# Editing a minibinder against a Streptomyces SET domain methyltransferase

The target is a SET domain-containing protein-lysine N-methyltransferase from Streptomyces.

Target sequence: MNDGYELQRTDAKGEGVFATRSFQLGETVMVGVIDRELDQNHSHASQIDEKRFVLHGGLVPKVNHSCEPNCGIHLNASGAHDLIARWSITAGQEITFDYAMRNYSVNHFAAHCQCGTPRCRDRITGWKGLPAERKADYHGFIAPYLIEIDHQLAATSADLTGKGSEQP

Starting binder: QELTPEQRERLARIDRVYLDDLLRRIEADPSLAAIREEVKEEQRKVETQPDGARKLSLFIIKRLAQ

All structures and changes in binding described here are predictions, not measurements.

## Glutamine 7 to glutamate, isoleucine 14 to tyrosine, aspartate 21 to glutamine

Predicted affinity annotation: a large decline from the parent sequence. In the binder's first helix, Glu7 gains a salt bridge to target Arg52, Tyr14 leaves target Leu75 for the area around Tyr145, and Gln21 trades target His139 for backbone hydrogen bonds at Gly140 and Ile142. The binder shifts, and its Tyr18 loses its original backbone hydrogen bonds, which may outweigh the gains.

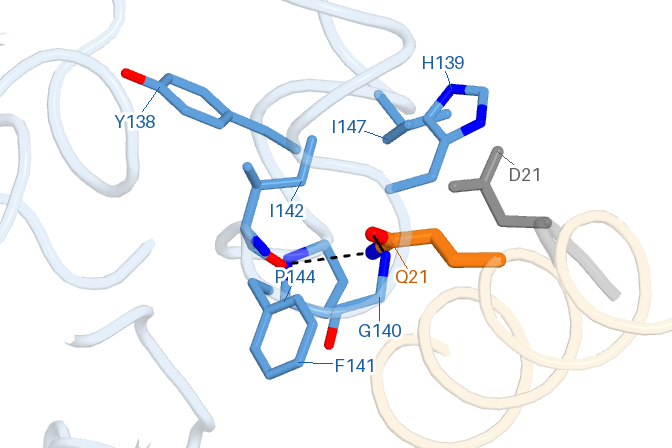
Aspartate 21 to glutamine near target His139, Gly140 and Ile142, with the old side chain gray, the new one orange and target residues blue. These views use one predicted model apiece and draw its polar contacts as dashes; the text follows the consensus of the predictions, so the two can differ.

## Valine 17 to tyrosine, arginine 24 to tyrosine

The computed annotation for this pair is affinity-neutral. Binder Tyr17 keeps valine's contact with target Pro144 and hydrogen-bonds to the Ile142 backbone, while Tyr24 moves from target His151 to His139. Binder positions 17, 18 and 21 all lose touch with target Ile147, so gains and losses plausibly cancel.

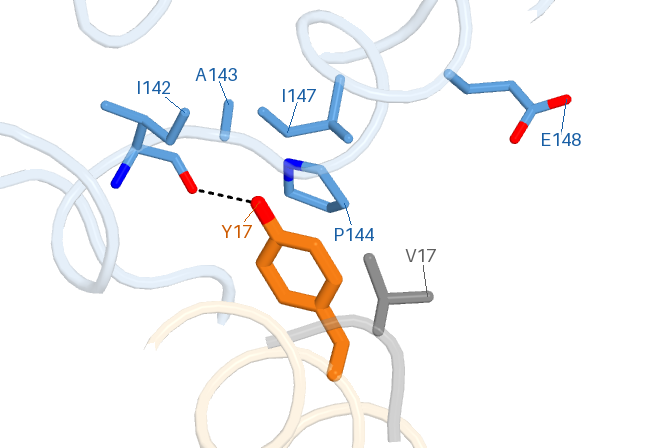
Valine 17 to tyrosine beside target Ile142, Pro144 and Ile147.

## Valine 17 to leucine, arginine 54 to lysine

With these edits on the binder, modelled binding is about flat against the parent sequence. Leu17 retains target Pro144 but not Ile147. In the third helix, Lys54 finds no lasting partner, whereas arginine hydrogen-bonded to target His74. That bond appears dispensable.

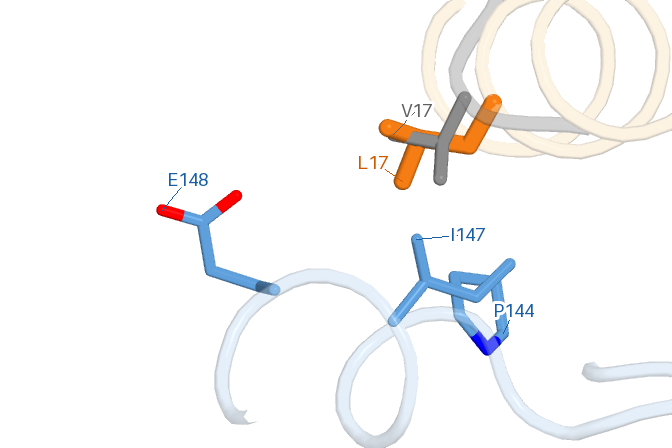
Valine 17 to leucine beside target Pro144 and Ile147.

## Aspartate 21 to glutamine, leucine 22 to methionine

If these edits are applied, binding is expected to go down. Binder Gln21 again reaches the backbone of target Gly140 and Ile142, and Met22 settles against Gly140. Both abandon target His139, and exchanging a potentially charge-assisted aspartate–histidine bond for neutral ones may be part of the cost.

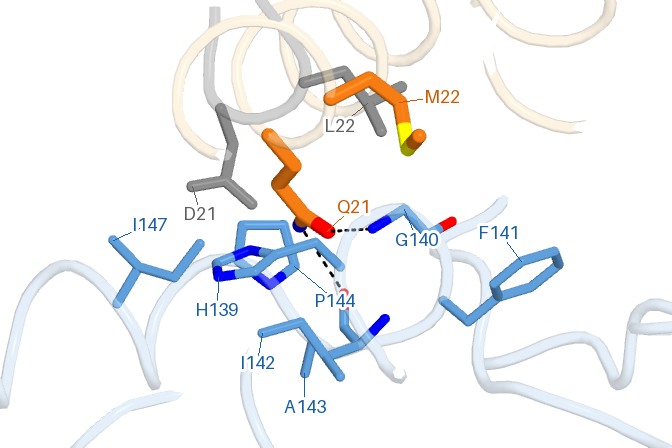
Aspartate 21 to glutamine and leucine 22 to methionine near target His139, Gly140 and Ile142.

## Leucine 11 to phenylalanine, tyrosine 18 to methionine, aspartate 21 to asparagine

Set against the parent sequence, this candidate is predicted to bind far more weakly. It has no reliable placement, so only the old contacts offer clues. Binder Leu11 rested on target Ala77, Asp21 bonded to His139, and Tyr18 hydrogen-bonded to the backbone of Ile73, Leu75 and Ile142. Methionine lacks the hydroxyl for that role, though any of the edits could contribute.

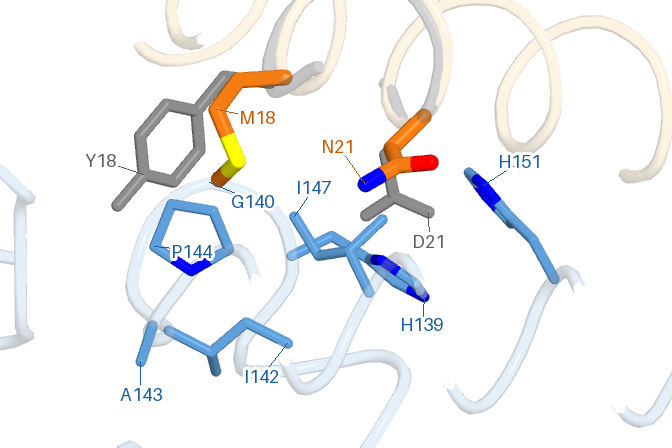
Tyrosine 18 to methionine and aspartate 21 to asparagine, laid onto the parent's pose near target His139, Ile142 and Pro144.

## Tyrosine 18 to leucine, aspartate 21 to isoleucine, isoleucine 61 to alanine

The predicted affinity annotation is a steep decline, and the binding mode is uncertain. The binder loses the hydrogen-bonding groups of Tyr18 and Asp21, while alanine shortens the third-helix side chain that covered target Leu25 and Phe141. Weakening both helices' contacts together may leave too little to hold them.

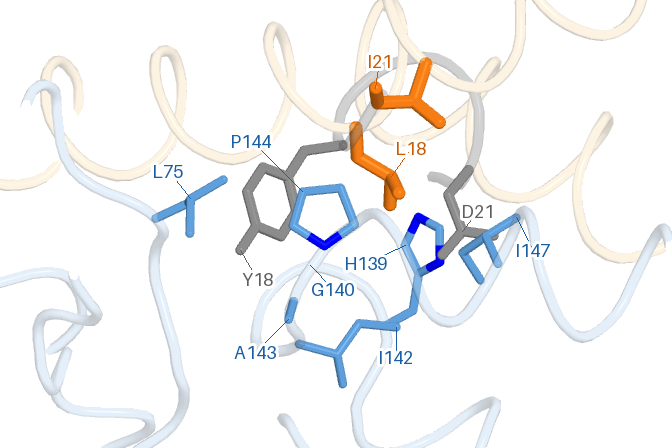
Tyrosine 18 to leucine and aspartate 21 to isoleucine near target Leu75, His139 and Pro144.

## Arginine 10 to leucine, arginine 25 to methionine

The computed annotation here is strongly affinity-reducing. The binder's arginines hydrogen-bonded to the backbone of target Ala77 and Ala136, which neither nonpolar replacement can do. The binder adopts another pose, with Leu10 grazing target Gln24 and Leu25, and Met25 against Pro144 and Glu148. The arginines may have kept the first helix in register.

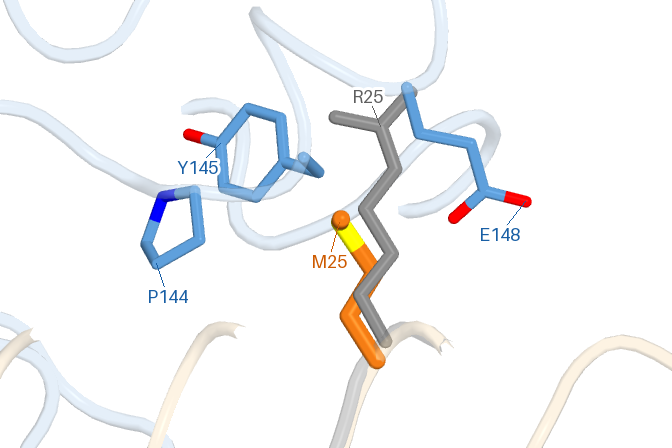
Arginine 25 to methionine near target Pro144, Tyr145 and Glu148, with the old binder laid onto the new pose.

## Glutamine 7 to methionine, leucine 58 to phenylalanine

With this pair on the binder, modelled binding is up against the parent sequence. Gln7 only brushed target Ala77, whereas Met7 lies against Ala77 and Ser78. In the third helix, Leu58 hardly reached target Gly26, whereas Phe58 contacts Gly26, Ile84 and Phe141. Both edits seem to fill underused space with nonpolar surface, and both pass into the new parent sequence.

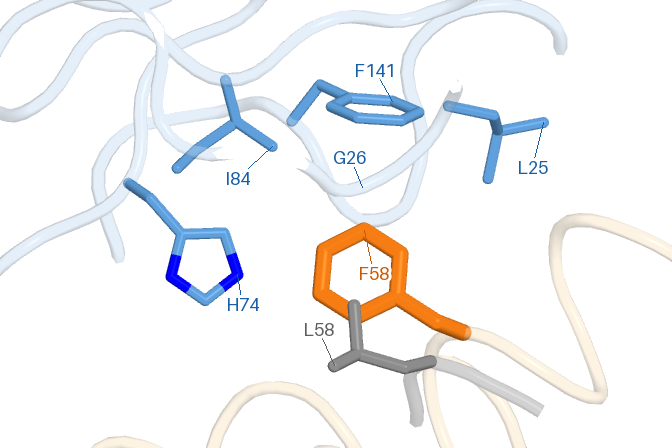
Leucine 58 to phenylalanine among target Gly26, Ile84 and Phe141.

## Isoleucine 14 to arginine, isoleucine 61 to glutamine

If the binder takes these edits, binding is expected to fall sharply. No dependable pose emerges. The isoleucines touched target Leu75 and Phe141, respectively, and long polar side chains may be costly to bury against those hydrophobic residues.

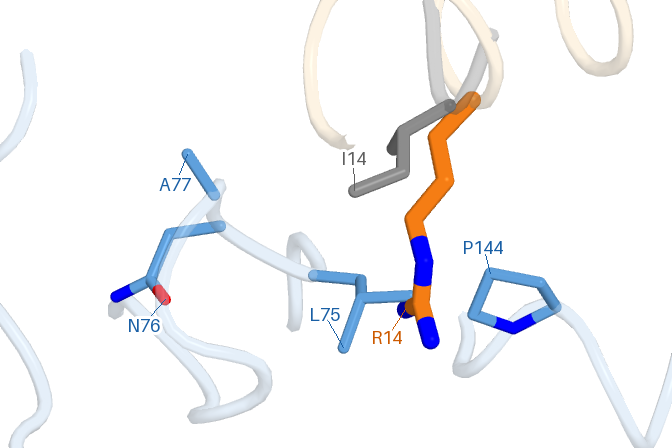
Isoleucine 14 to arginine, laid onto the parent's pose near target Leu75 and Pro144.

## Isoleucine 14 to leucine, tyrosine 18 to leucine, isoleucine 61 to threonine

Compared with the parent sequence, this candidate is predicted to bind more tightly. The pose shifts, and binder Leu14 extends its contact from target Leu75 to Pro144 and Tyr145. Leu18 gives up tyrosine's hydrogen bonds and keeps only target Pro144. Thr61 nestles against target His139, Gly140 and Phe141, with its own backbone hydrogen-bonding to His139. Binder Arg10 gains salt bridges to target Asp49 and Glu148, while Asp21 loses its bond to His139.

Leucine at position 18 also appeared in an earlier candidate that fared badly, so its value probably depends on the accompanying edits. All three edits enter the new parent sequence.

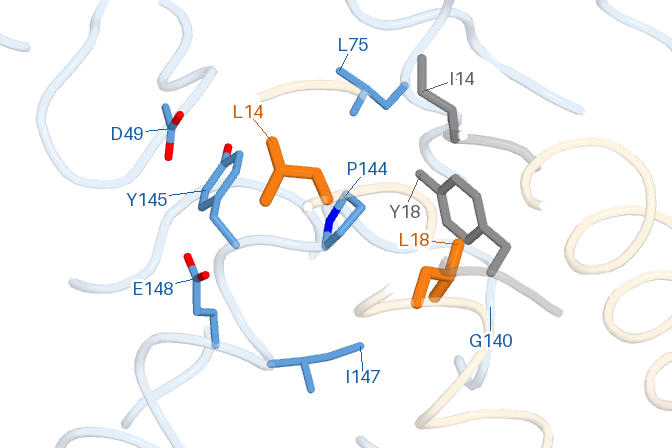
Tyrosine 18 to leucine and isoleucine 14 to leucine near target Leu75, Pro144 and Tyr145.

## Leucine 3 to histidine, leucine 14 to glycine, leucine 64 to glutamate

Predicted affinity annotation: a major drop from the parent sequence. The candidate cannot be placed with confidence. Binder Leu3, in the opening loop, touched target Ser78, and Leu64, in the third helix, touched His139; both become polar. Glycine removes Leu14's packing against target Leu75, Pro144 and Tyr145 and may also loosen the helix.

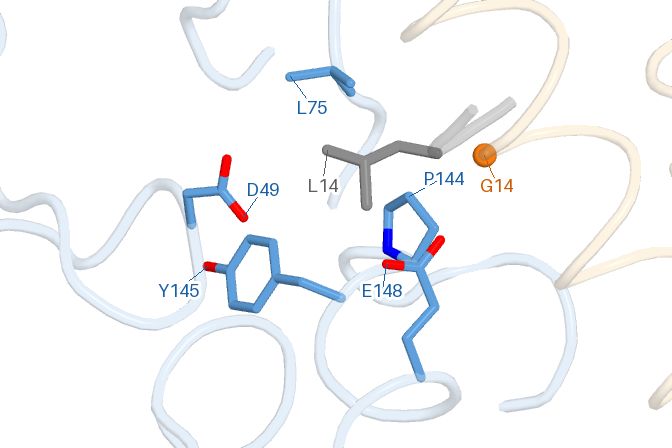
Leucine 14 to glycine near target Leu75, Pro144 and Tyr145.

## Aspartate 21 to methionine, leucine 22 to threonine, glutamine 66 to leucine

The computed annotation for these edits is strongly affinity-reducing, with the pose left unresolved. Binder Asp21 lay against target Ile147, Leu22 against His139 and Gly140, and the terminal Gln66 against Leu25. Threonine is shorter than leucine and less suited to a helix, but the contacts do not single out a cause.

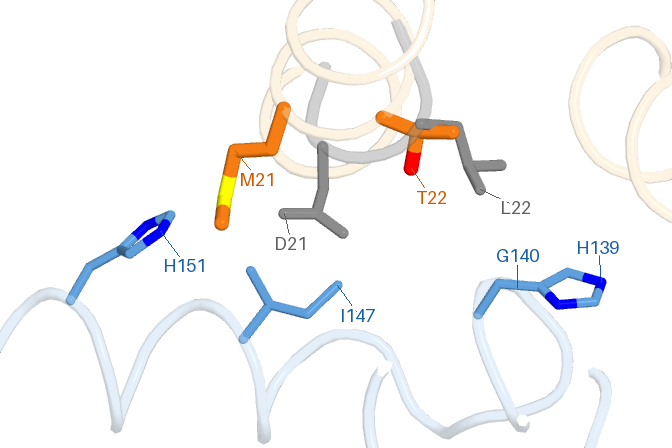
Leucine 22 to threonine and aspartate 21 to methionine, laid onto the parent's pose near target His139, Gly140 and Ile147.

## Leucine 3 to isoleucine, arginine 54 to glutamine

With these edits on the binder, modelled binding stays roughly flat. Ile3 preserves the contact with target Ser78. Gln54 exchanges arginine's contact with target Ala77 for hydrogen bonds to His74 and the Leu75 backbone, while binder Leu22 and Ala65 lose target His139 and Phe141, respectively. The new bonds bring no net benefit, so the parent sequence stays.

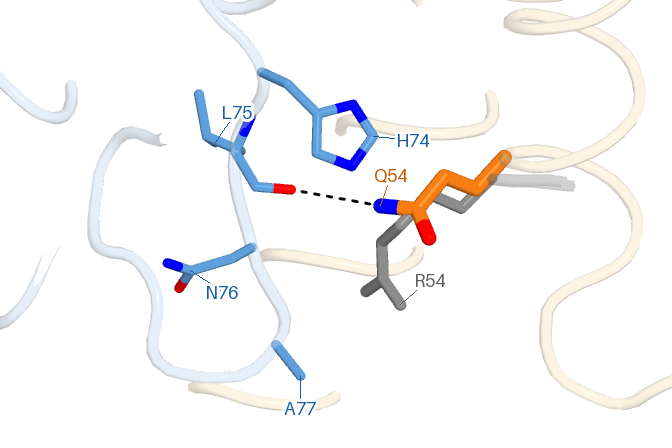
Arginine 54 to glutamine beside target His74, Leu75 and Ala77.

## Arginine 54 to isoleucine, threonine 61 to tyrosine

If this pair is applied, binding is expected to go far down. The model finds no convincing arrangement. Isoleucine replaces the flexible arginine beside target Ala77, and tyrosine puts a large ring where binder Thr61 fitted against target His139, Gly140 and Phe141. Crowding at that loop is a plausible cause.

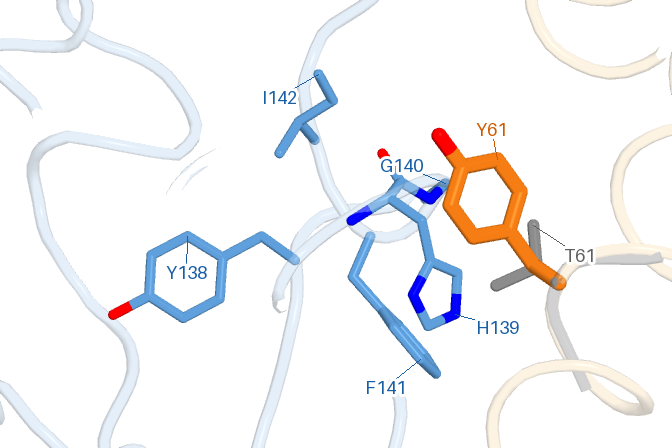
Threonine 61 to tyrosine, laid onto the parent's pose near target His139, Gly140 and Phe141.

## Valine 17 to glutamate, arginine 54 to phenylalanine, leucine 64 to phenylalanine

Against the parent sequence, this candidate is predicted to bind much more weakly. Its position is uncertain. Glutamate brings a charge to where binder Val17 met target Ile147, close to the acidic Glu148. The phenylalanines add rigid bulk at sites that touched target Ala77 and His139. Either repulsion or crowding could be responsible.

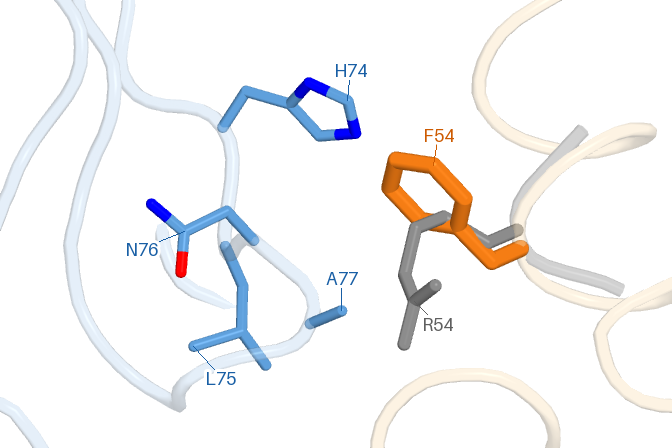
Arginine 54 to phenylalanine, laid onto the parent's pose near target His74 and Ala77.

## Leucine 22 to lysine, threonine 61 to isoleucine

The predicted affinity annotation is a large decline, without a trustworthy pose. Binder Leu22 and Thr61 both contacted target His139 and Gly140, and the edits bring charge and extra bulk to that loop. Isoleucine served at position 61 in earlier parents, so any penalty from it would probably be specific to the shifted pose.

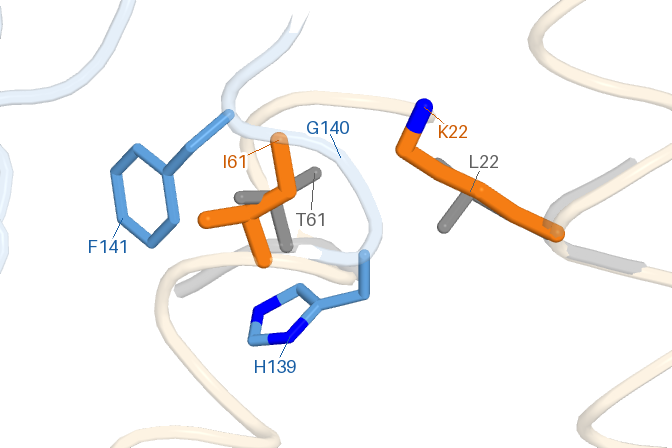
Threonine 61 to isoleucine and leucine 22 to lysine, laid onto the parent's pose near target His139, Gly140 and Phe141.

## Leucine 14 to isoleucine, valine 17 to alanine

The computed annotation is strongly affinity-reducing, and no placement is well supported. In earlier parents, binder Ile14 reached only target Leu75, so it may miss Leu14's contacts with Pro144 and Tyr145. Alanine also trims the side chain that met target Ile147. Together, these modest edits may leave the hydrophobic patch poorly covered.

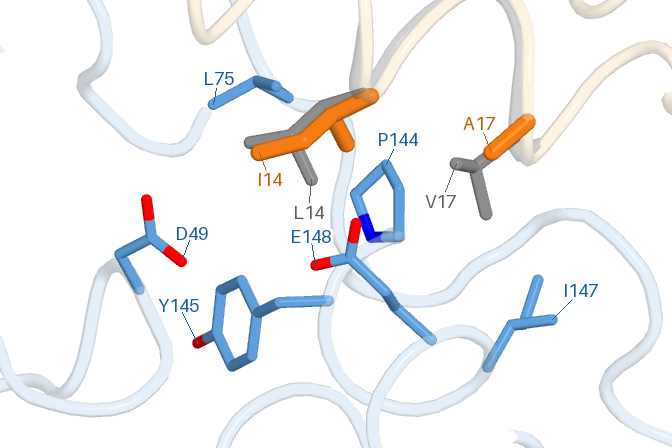
Leucine 14 to isoleucine and valine 17 to alanine, laid onto the parent's pose near target Leu75, Pro144, Tyr145 and Ile147.

## What the target wants from a binder

The best design carries Met7, Leu14, Leu18, Phe58 and Thr61. It is predicted to bind far better than the starting binder, with a confidently modelled interface.

Final binder: QELTPEMRERLARLDRVLLDDLLRRIEADPSLAAIREEVKEEQRKVETQPDGARKLSFFITKRLAQ

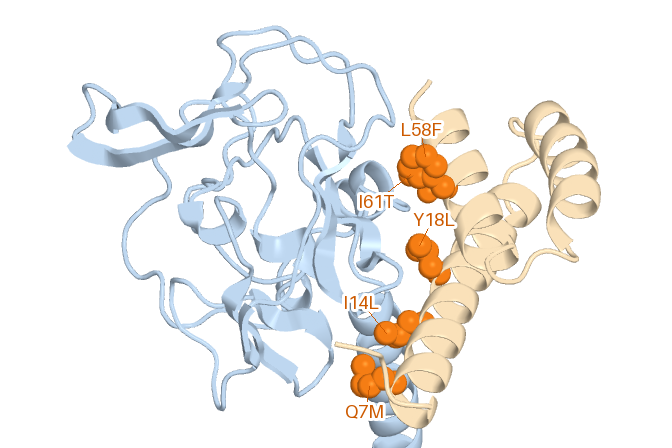
The final complex, with the target pale blue, the binder pale orange and side chains that differ from the start as orange spheres.

Along the binder's first helix, the predictions favor a row of medium-sized aliphatic side chains. Leu11 and Leu14 cover target Leu75, Leu14 and Leu18 cover Pro144, Val17 meets Ile147, and Leu22 meets His139 and Gly140. Arginines flank this row: Arg10 pairs with target Asp49 and Glu148, and Arg25 hydrogen-bonds to the Ala136 backbone.

On the third helix, they favor an aromatic Phe58 against target Gly26 and Ile84, and a compact Thr61 against the loop from His139 to Phe141. Binder position 54 tolerates polar alternatives, although candidates with hydrophobic residues there fare badly.

The predictions disfavor adding charge to the hydrophobic row, shortening its side chains, removing both flanking arginines, or enlarging position 61 in the final pose. Extra hydrogen bonds do not reliably help. Because every candidate combines edits, these preferences are inferred from combinations and are not established for any one residue.